Scientist: A proline sits in a loop of our target, a YybH family protein from Paraburkholderia, at a site shared with a helical face and a few strand residues. The binder is a nanobody, numbered sequentially rather than by an antibody scheme.

Target: MSRKTGKDIFLEDEKAIRSINHAVIDYIKTRDYTAITEFYDVDAAFLLPGSPAFVGIEAIRAAWKTLSQTPGISLEAEPETIEFAESGDLAMDRGWYRLTTMSDGESVLEQGKYLVVWRKKHGEWKMIADMINANA

Starting binder: QVQLQESGGGLVQAGGSLRLSCKASGITIRAFDVTWYRQAPGKERELVALIDVLDSTITVDSVKGRFTISRDNVQNTVYLEMNNLKPEDTAVYYCNAEFPFLGIDYWGQGTQVTVSS

Predicted starting complex, target first:
């Protein structure tokens, strides 16, 4: 639902974040974990269930290398809401995901939700925190 | 092809020292929680030391102060420095690397440590 409010000033920022979200999904298909990690801030935290936080770009790259090498990996994801701070340089992006992998020739489905905090620096949006929480 | 290769075991006199290595290939060890386990004949496998992705470490009371776990991300290797060895440390030592989100873990084949009195 679109409304003519103060939120209209963030329409281009919302498009930028959604574009990055789509790019991540595409890079997973091509297993390009290096390209994925370029959307993270250098000091970002990647928060996966079962592990301590992966802090900093090197830890995040290692985690994404492991994820991208998983047989049959495919991601569907969609923001449910993207909310911007009045400062214009911070956003909260919350949505759902479906992660598919192959194990012993069978498709395995993981469903959950994510919470990403974005920061805009020098005209570019980067993730500073990226949290995954499985429904099960 | 993922492989964890333990090395550095052998026969040593009581009071001696050994350094075990767990070298990974096919994965980047930086992303994994790594645990050394040991199993003596007729005993259950037991955790000895753990290093997590933040390099936080845990060692069990029976080896505290004698064993140290560490990680070298450049060499893609995790170490277990074993000092003041005792006959009761005799066991096959295994490394385990775990990435819990995907339910993935890998095991090495083990390396024998024998401490003679």
């Amino acid at each position: 639902m679109s409304r003519k409010t103060g939120k209209d000033i963030f329409l281009e920022d919302e498009k930028a974040i959604r574009s990055i979200n789509h790019a991540v999904i595409d890079y997973i298909k091509t297993r390009d974990y290096t390209a994925i990690t370029e959307f993270y801030d250098v000091d970002a935290a990647f928060l996966l269930p079962g592990s301590p936080a992966f802090v900093g770009i090197e830890a995040i790259r290692a985690a994404w290398k492991t994820l991208s090498q998983t047989p049959g990996i495919s991601l569907e994801a969609e923001p449910e809401t993207i909310e911007f701070a009045e400062s214009g340089d911070l956003a909260m992006d919350r949505g759902w995901y479906r992660l598919t992998t192959m194990s012993d020739g069978e498709s395995v489905l993981e469903q959950g939700k994510y919470l990403v905090v974005w920061r805009k620096k020098h005209g570019e949006w980067k993730m500073i925190a990226d949290m995954i929480n499985a429904n099960a | 092809q993922v492989q964890l290769q333990e090395s550095g075991g052998g026969l040593v006199q009581a009071g001696g020292s050994l350094r075990l290595s767990c070298k990974a290939s096919g994965i980047t060890i930086r992303a994994f929680d790594v645990t050394w386990y040991r199993q003596a004949p007729g005993k259950e496998r037991e955790l000895v030391a753990l290093i997590d992705v933040l390099d936080s470490t845990i060692t069990v009371d029976s080896v505290k102060g004698r064993f140290t776990i560490s990680r070298d991300n450049v060499q893609n290797t995790v170490y277990l420095e074993m000092n003041n060895l005792k006959p009761e440390d005799t066991a096959v030592y295994y490394c385990n690397a775990e990435f819990p989100f995907l339910g993935i873990d890998y095991w090495g084949q083990g390396t024998q440590v024998t401490v003679s009195s």

Colleague: Every structure and outcome here is computed, not measured. That proline is target P52, and the binder's CDR2 rests against it. CDR1 lies along the helix around target A62, while CDR3 reaches hydrophobic target residues including L48 and L67.

Scientist: Is a design with R30M, L54D and P100N predicted to improve on the start?

Colleague: Yes, and it becomes the incumbent. In CDR1, M30 keeps arginine's contacts with target A59 and A62 and adds E58. In CDR2, D54 still meets target P52. In CDR3, N100 touches target G50 as proline did, but also hydrogen-bonds to its backbone. That may help offset binder T28's lost hydrogen bond to target K65 and binder D52's fading contact with P52, though no change can be credited alone.

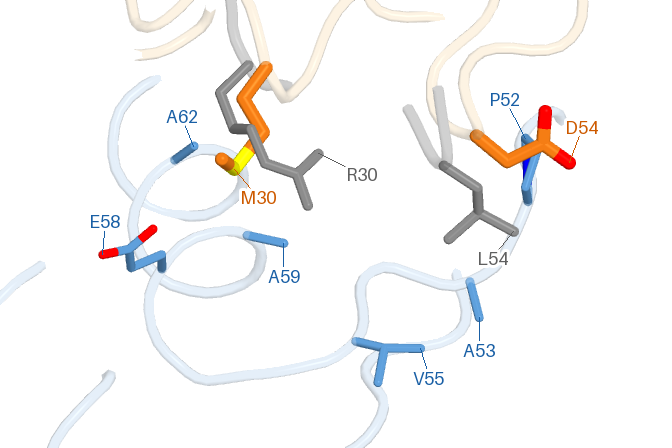
R30M and L54D near target P52, E58, A59 and A62, with old side chains gray, new ones orange and target residues blue. Only one of the repeated predictions is pictured each time, with dashes for its possible hydrogen bonds; the text follows the consensus of the predictions, so the two can differ.

Scientist: If the binder carried V53L, F99N and I104V, would binding get stronger?

Colleague: No, it is predicted to weaken sharply, and the binder cannot be placed reliably. In the incumbent, V53 touches target F54, I104 grazes target T70, and F99 lies against target L48, F54, A63, T66 and L67. A small polar asparagine seems ill suited to that largely nonpolar patch, but the changes aren't separated.

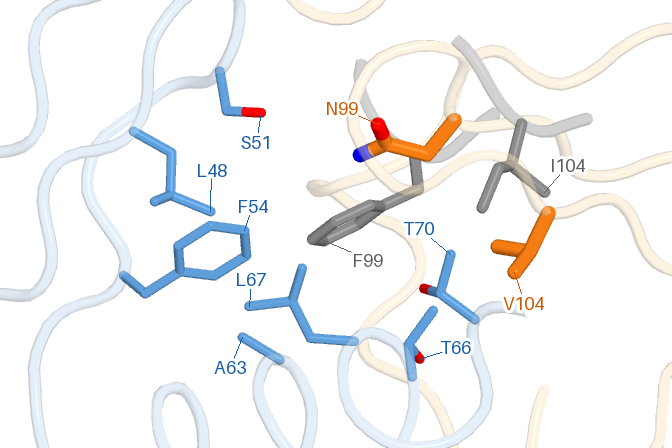
F99N and I104V near target L48, F54, A63, T66, L67 and T70.

Scientist: Is V34L a gain or a loss?

Colleague: Seemingly neither in the prediction, so the incumbent stays. Neither side chain at this CDR1 position holds a contact with the target. Binder A31 picks up target F54 and A63, to no evident benefit.

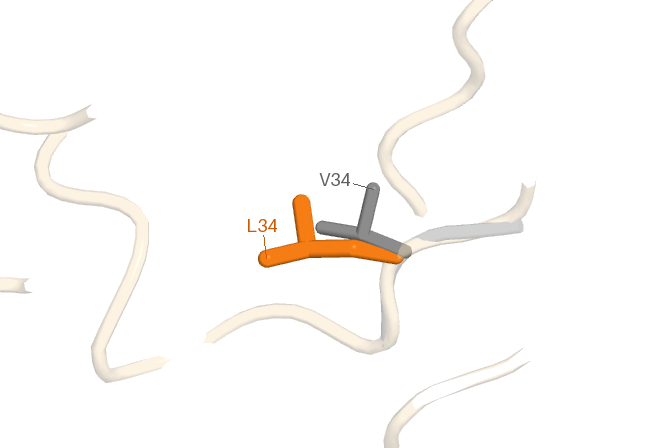
V34L, with no target residue close enough to draw.

Scientist: Do I27D, V53H and F99L improve on the incumbent?

Colleague: No, they are a large predicted step backward, with no dependable binding arrangement. Binder I27 only brushes target K65, T66 and Q69. Histidine brings polarity where V53 meets target F54, and leucine lacks F99's broad ring. Any of these could contribute.

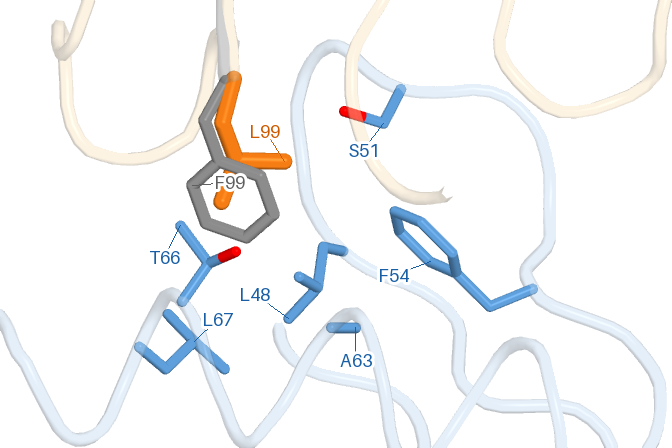
F99L near target L48, F54, A63, T66 and L67.

Scientist: Would G26E, F99L and F101G strengthen binding?

Colleague: No, predicted binding falls steeply, and the binder's position becomes uncertain. The incumbent's G26 backbone hydrogen-bonds to target Q69, and its F101 nestles among target L48, P49, L67, L99, E110 and I132. Glycine leaves nothing to fill that space. Losing both CDR3 rings is a plausible cause, though G26E may matter too.

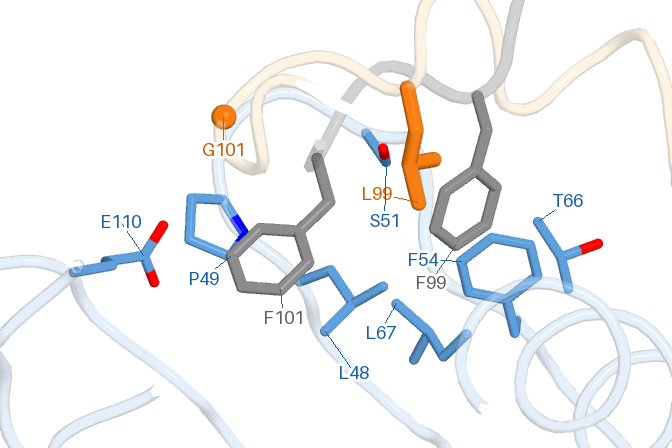
F99L and F101G near target L48, P49, F54, T66, L67 and E110.

Scientist: How would you judge G26V, M30I and L102W?

Colleague: As a heavy predicted loss, without a trustworthy model of the complex. Valine restricts the backbone where binder G26 bonds to target Q69. Branched isoleucine replaces the flexible M30 along the target helix, and tryptophan adds bulk where binder L102 meets target L67 and T70. Which matters most is unresolved.

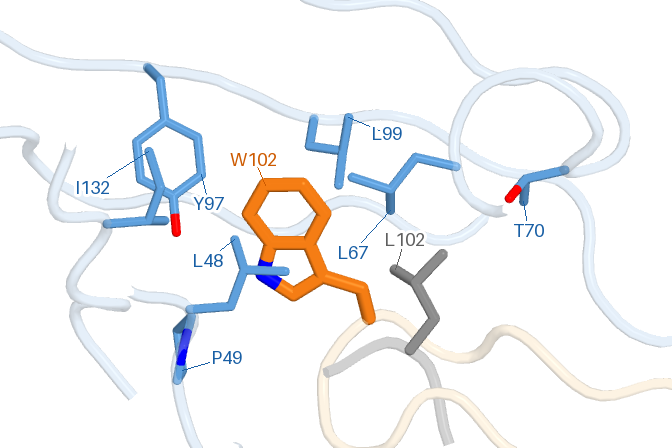
L102W near target L67, T70, Y97 and L99.

Scientist: Is F101P alone an improvement?

Colleague: No, it is a major step backward in the prediction, and no convincing placement emerges. Proline removes the ring that reaches target L48, L67 and I132, and it constrains the CDR3 backbone. Either effect could explain why this one change is enough.

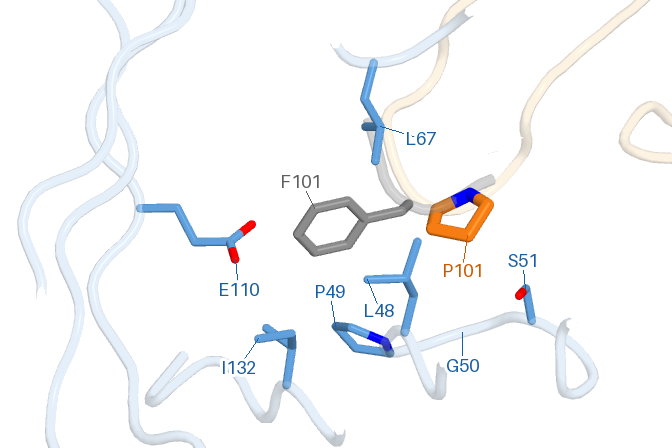
F101P near target L48, P49, L67, E110 and I132.

Scientist: Would the binder hold more tightly with L102F?

Colleague: No, it is expected to bind much more weakly. Yet phenylalanine keeps leucine's contacts with target L67 and T70 and adds target L99 and T101, so the contacts don't explain it. The ring may fit awkwardly, which would also be consistent with the tryptophan design. Touching more of the target need not help.

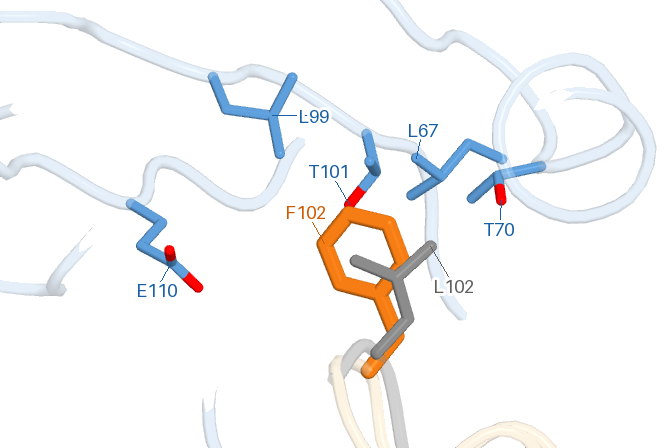
L102F near target L67, T70, L99 and T101.

Scientist: Is F101L a gain or a loss?

Colleague: Seemingly a large loss, as modelled. Leucine still reaches target L48, P49 and I132, but gives up target L67, L99 and E110. Taken with glycine and proline, this suggests that the pocket needs phenylalanine's size and shape, beyond simple hydrophobicity.

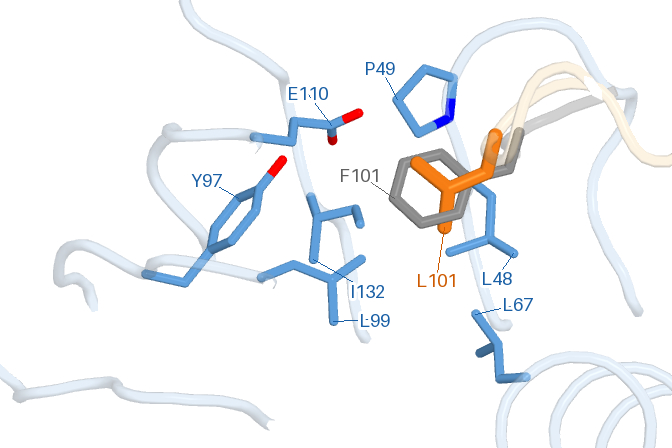
F101L near target L48, P49, L67, L99, E110 and I132.

Scientist: Does D52E improve on the incumbent?

Colleague: Yes, it is a predicted improvement and is carried forward. In CDR2, aspartate only skims target P52, whereas glutamate settles against it. The charge is unchanged, so the extra methylene's reach may be what helps. Binder T28 also regains its hydrogen bond to target K65, while binder G26 loses its bond to Q69.

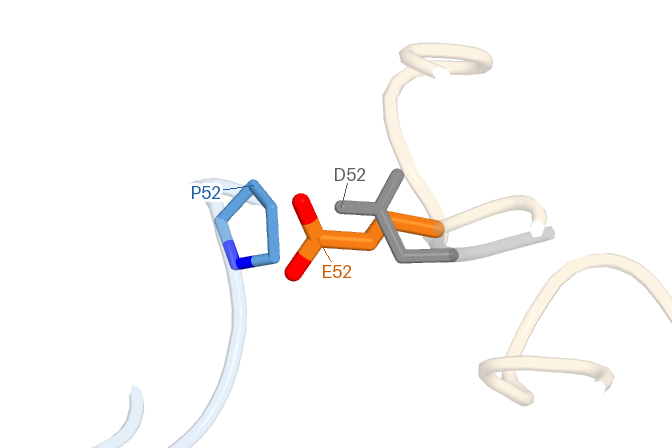
D52E beside target P52.

Scientist: Would E52Y, V53L and N100D make binding stronger?

Colleague: No, it is predicted to become far weaker. Tyrosine loses glutamate's contact with target P52, while L53 touches target P52 and F54 just as valine does. D100 stays beside target G50 but loses the hydrogen bond, perhaps because aspartate lacks asparagine's side-chain donor. Elsewhere, binder G26 regains target Q69, binder F99 gains target F54, and binder T28 loses its bond to K65. The weakened hold on the target loop is a possible cause.

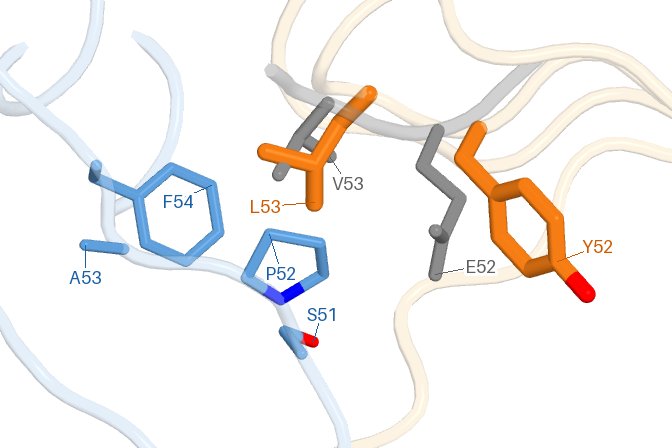
V53L and E52Y near target S51, P52, A53 and F54.

Scientist: Is D105E a gain or a loss?

Colleague: A computed wash, leaving the incumbent in place. Neither acid at this CDR3 position engages the target consistently, so extra length seems to offer nothing. Binder F99 adds a contact with target F54 without shifting the outcome.

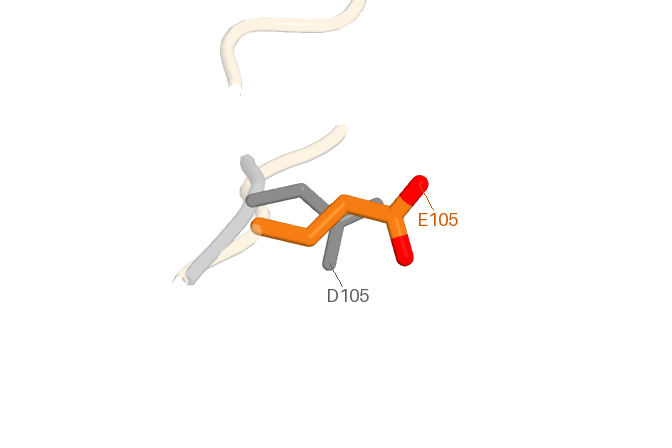
D105E, with no target residue near enough to show.

Scientist: Are D33K, E52W and E98I an improvement?

Colleague: Yes, the prediction improves, making this the incumbent. Where glutamate touches only target P52, W52 spreads across target G50, S51 and P52. A broad indole suits a proline ring and flat stretches of backbone, although the tyrosine design suggests that aromaticity is no guarantee. K33 in CDR1 gives up aspartate's faint contact with that loop, and position 98 in CDR3 has no lasting target contact before or after. Binder F99 loses target A63. Tryptophan offers the visible explanation, but the design also removes three negative charges and adds a positive one, so the credit is uncertain.

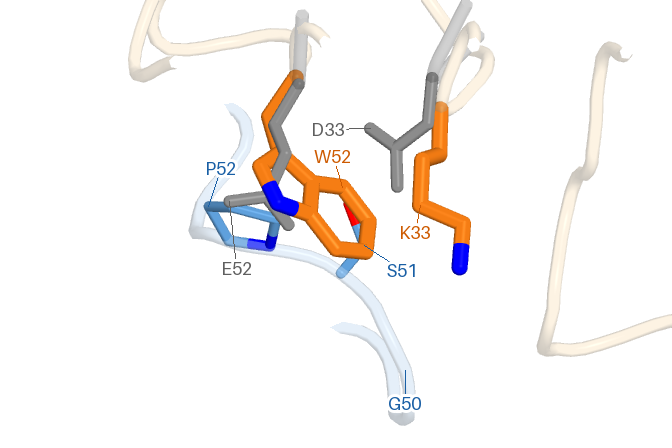
E52W and D33K near target G50, S51 and P52.

Scientist: Would binding strengthen with F99M, N100R and I104V?

Colleague: No, it is expected to weaken greatly. M99 touches target A63 and T66 but loses phenylalanine's contacts with L48 and L67. R100 stays against target G50 without the hydrogen bond, and V104 loses isoleucine's light touch on target T66 and T70. Binder L102 gains target T66, while W52 slips off target S51. CDR3 probably fits less well, though the blame can't be divided.

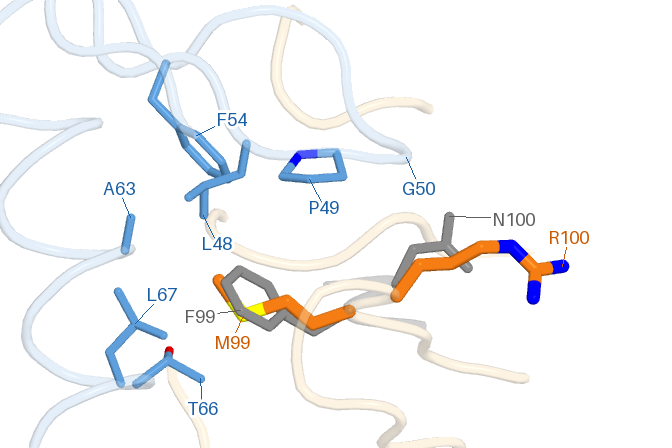
F99M and N100R near target L48, G50, A63, T66 and L67.

Scientist: And is F99Y a gain or a loss?

Colleague: Seemingly a large loss in predicted binding. Tyrosine keeps target L48 and T66, adds A63 and hydrogen-bonds to its backbone, but loses target L67. Binder W52 also loses target S51. Accommodating the hydroxyl may shift the ring, at a cost the new bond doesn't repay.

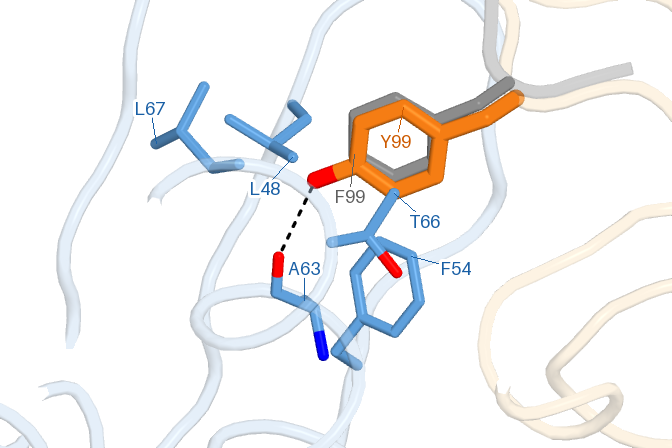
F99Y near target L48, A63, T66 and L67.

Scientist: Which design comes out best overall?

Colleague: The one carrying R30M, D33K, D52W, L54D, E98I and P100N relative to the start. It is predicted to bind far better, with a confidently modelled interface.

Final binder: QVQLQESGGGLVQAGGSLRLSCKASGITIMAFKVTWYRQAPGKERELVALIWVDDSTITVDSVKGRFTISRDNVQNTVYLEMNNLKPEDTAVYYCNAIFNFLGIDYWGQGTQVTVSS

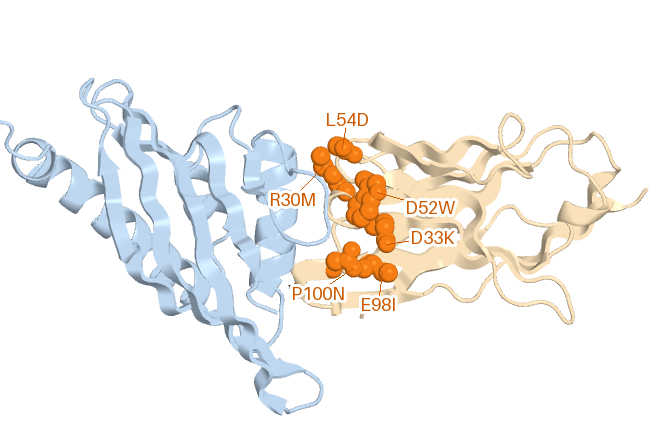
The whole final complex, with the target pale blue, the binder pale orange and side chains that differ from the start as orange spheres.

Scientist: So what does this target want from a binder?

Colleague: The predictions favor a closely fitted hydrophobic CDR3: F99 against target L48, T66 and L67, F101 among target L48, P49, L67, L99 and I132, and L102 beside target L67 and T70. Single changes support each of those choices.

Around that core, the favored design has asparagine at 100 hydrogen-bonding to target G50, tryptophan at 52 covering target G50 to P52, valine at 53 against target F54, aspartate at 54 beside target P52, and methionine at 30 along the helix. That evidence is less direct, because those residues come and go in combination with others.

The predictions argue against shrinking binder F101, adding a hydroxyl to binder F99 or putting an aromatic ring at binder position 102. Conservative changes away from the interface, as at 34 and 105, appear to do little.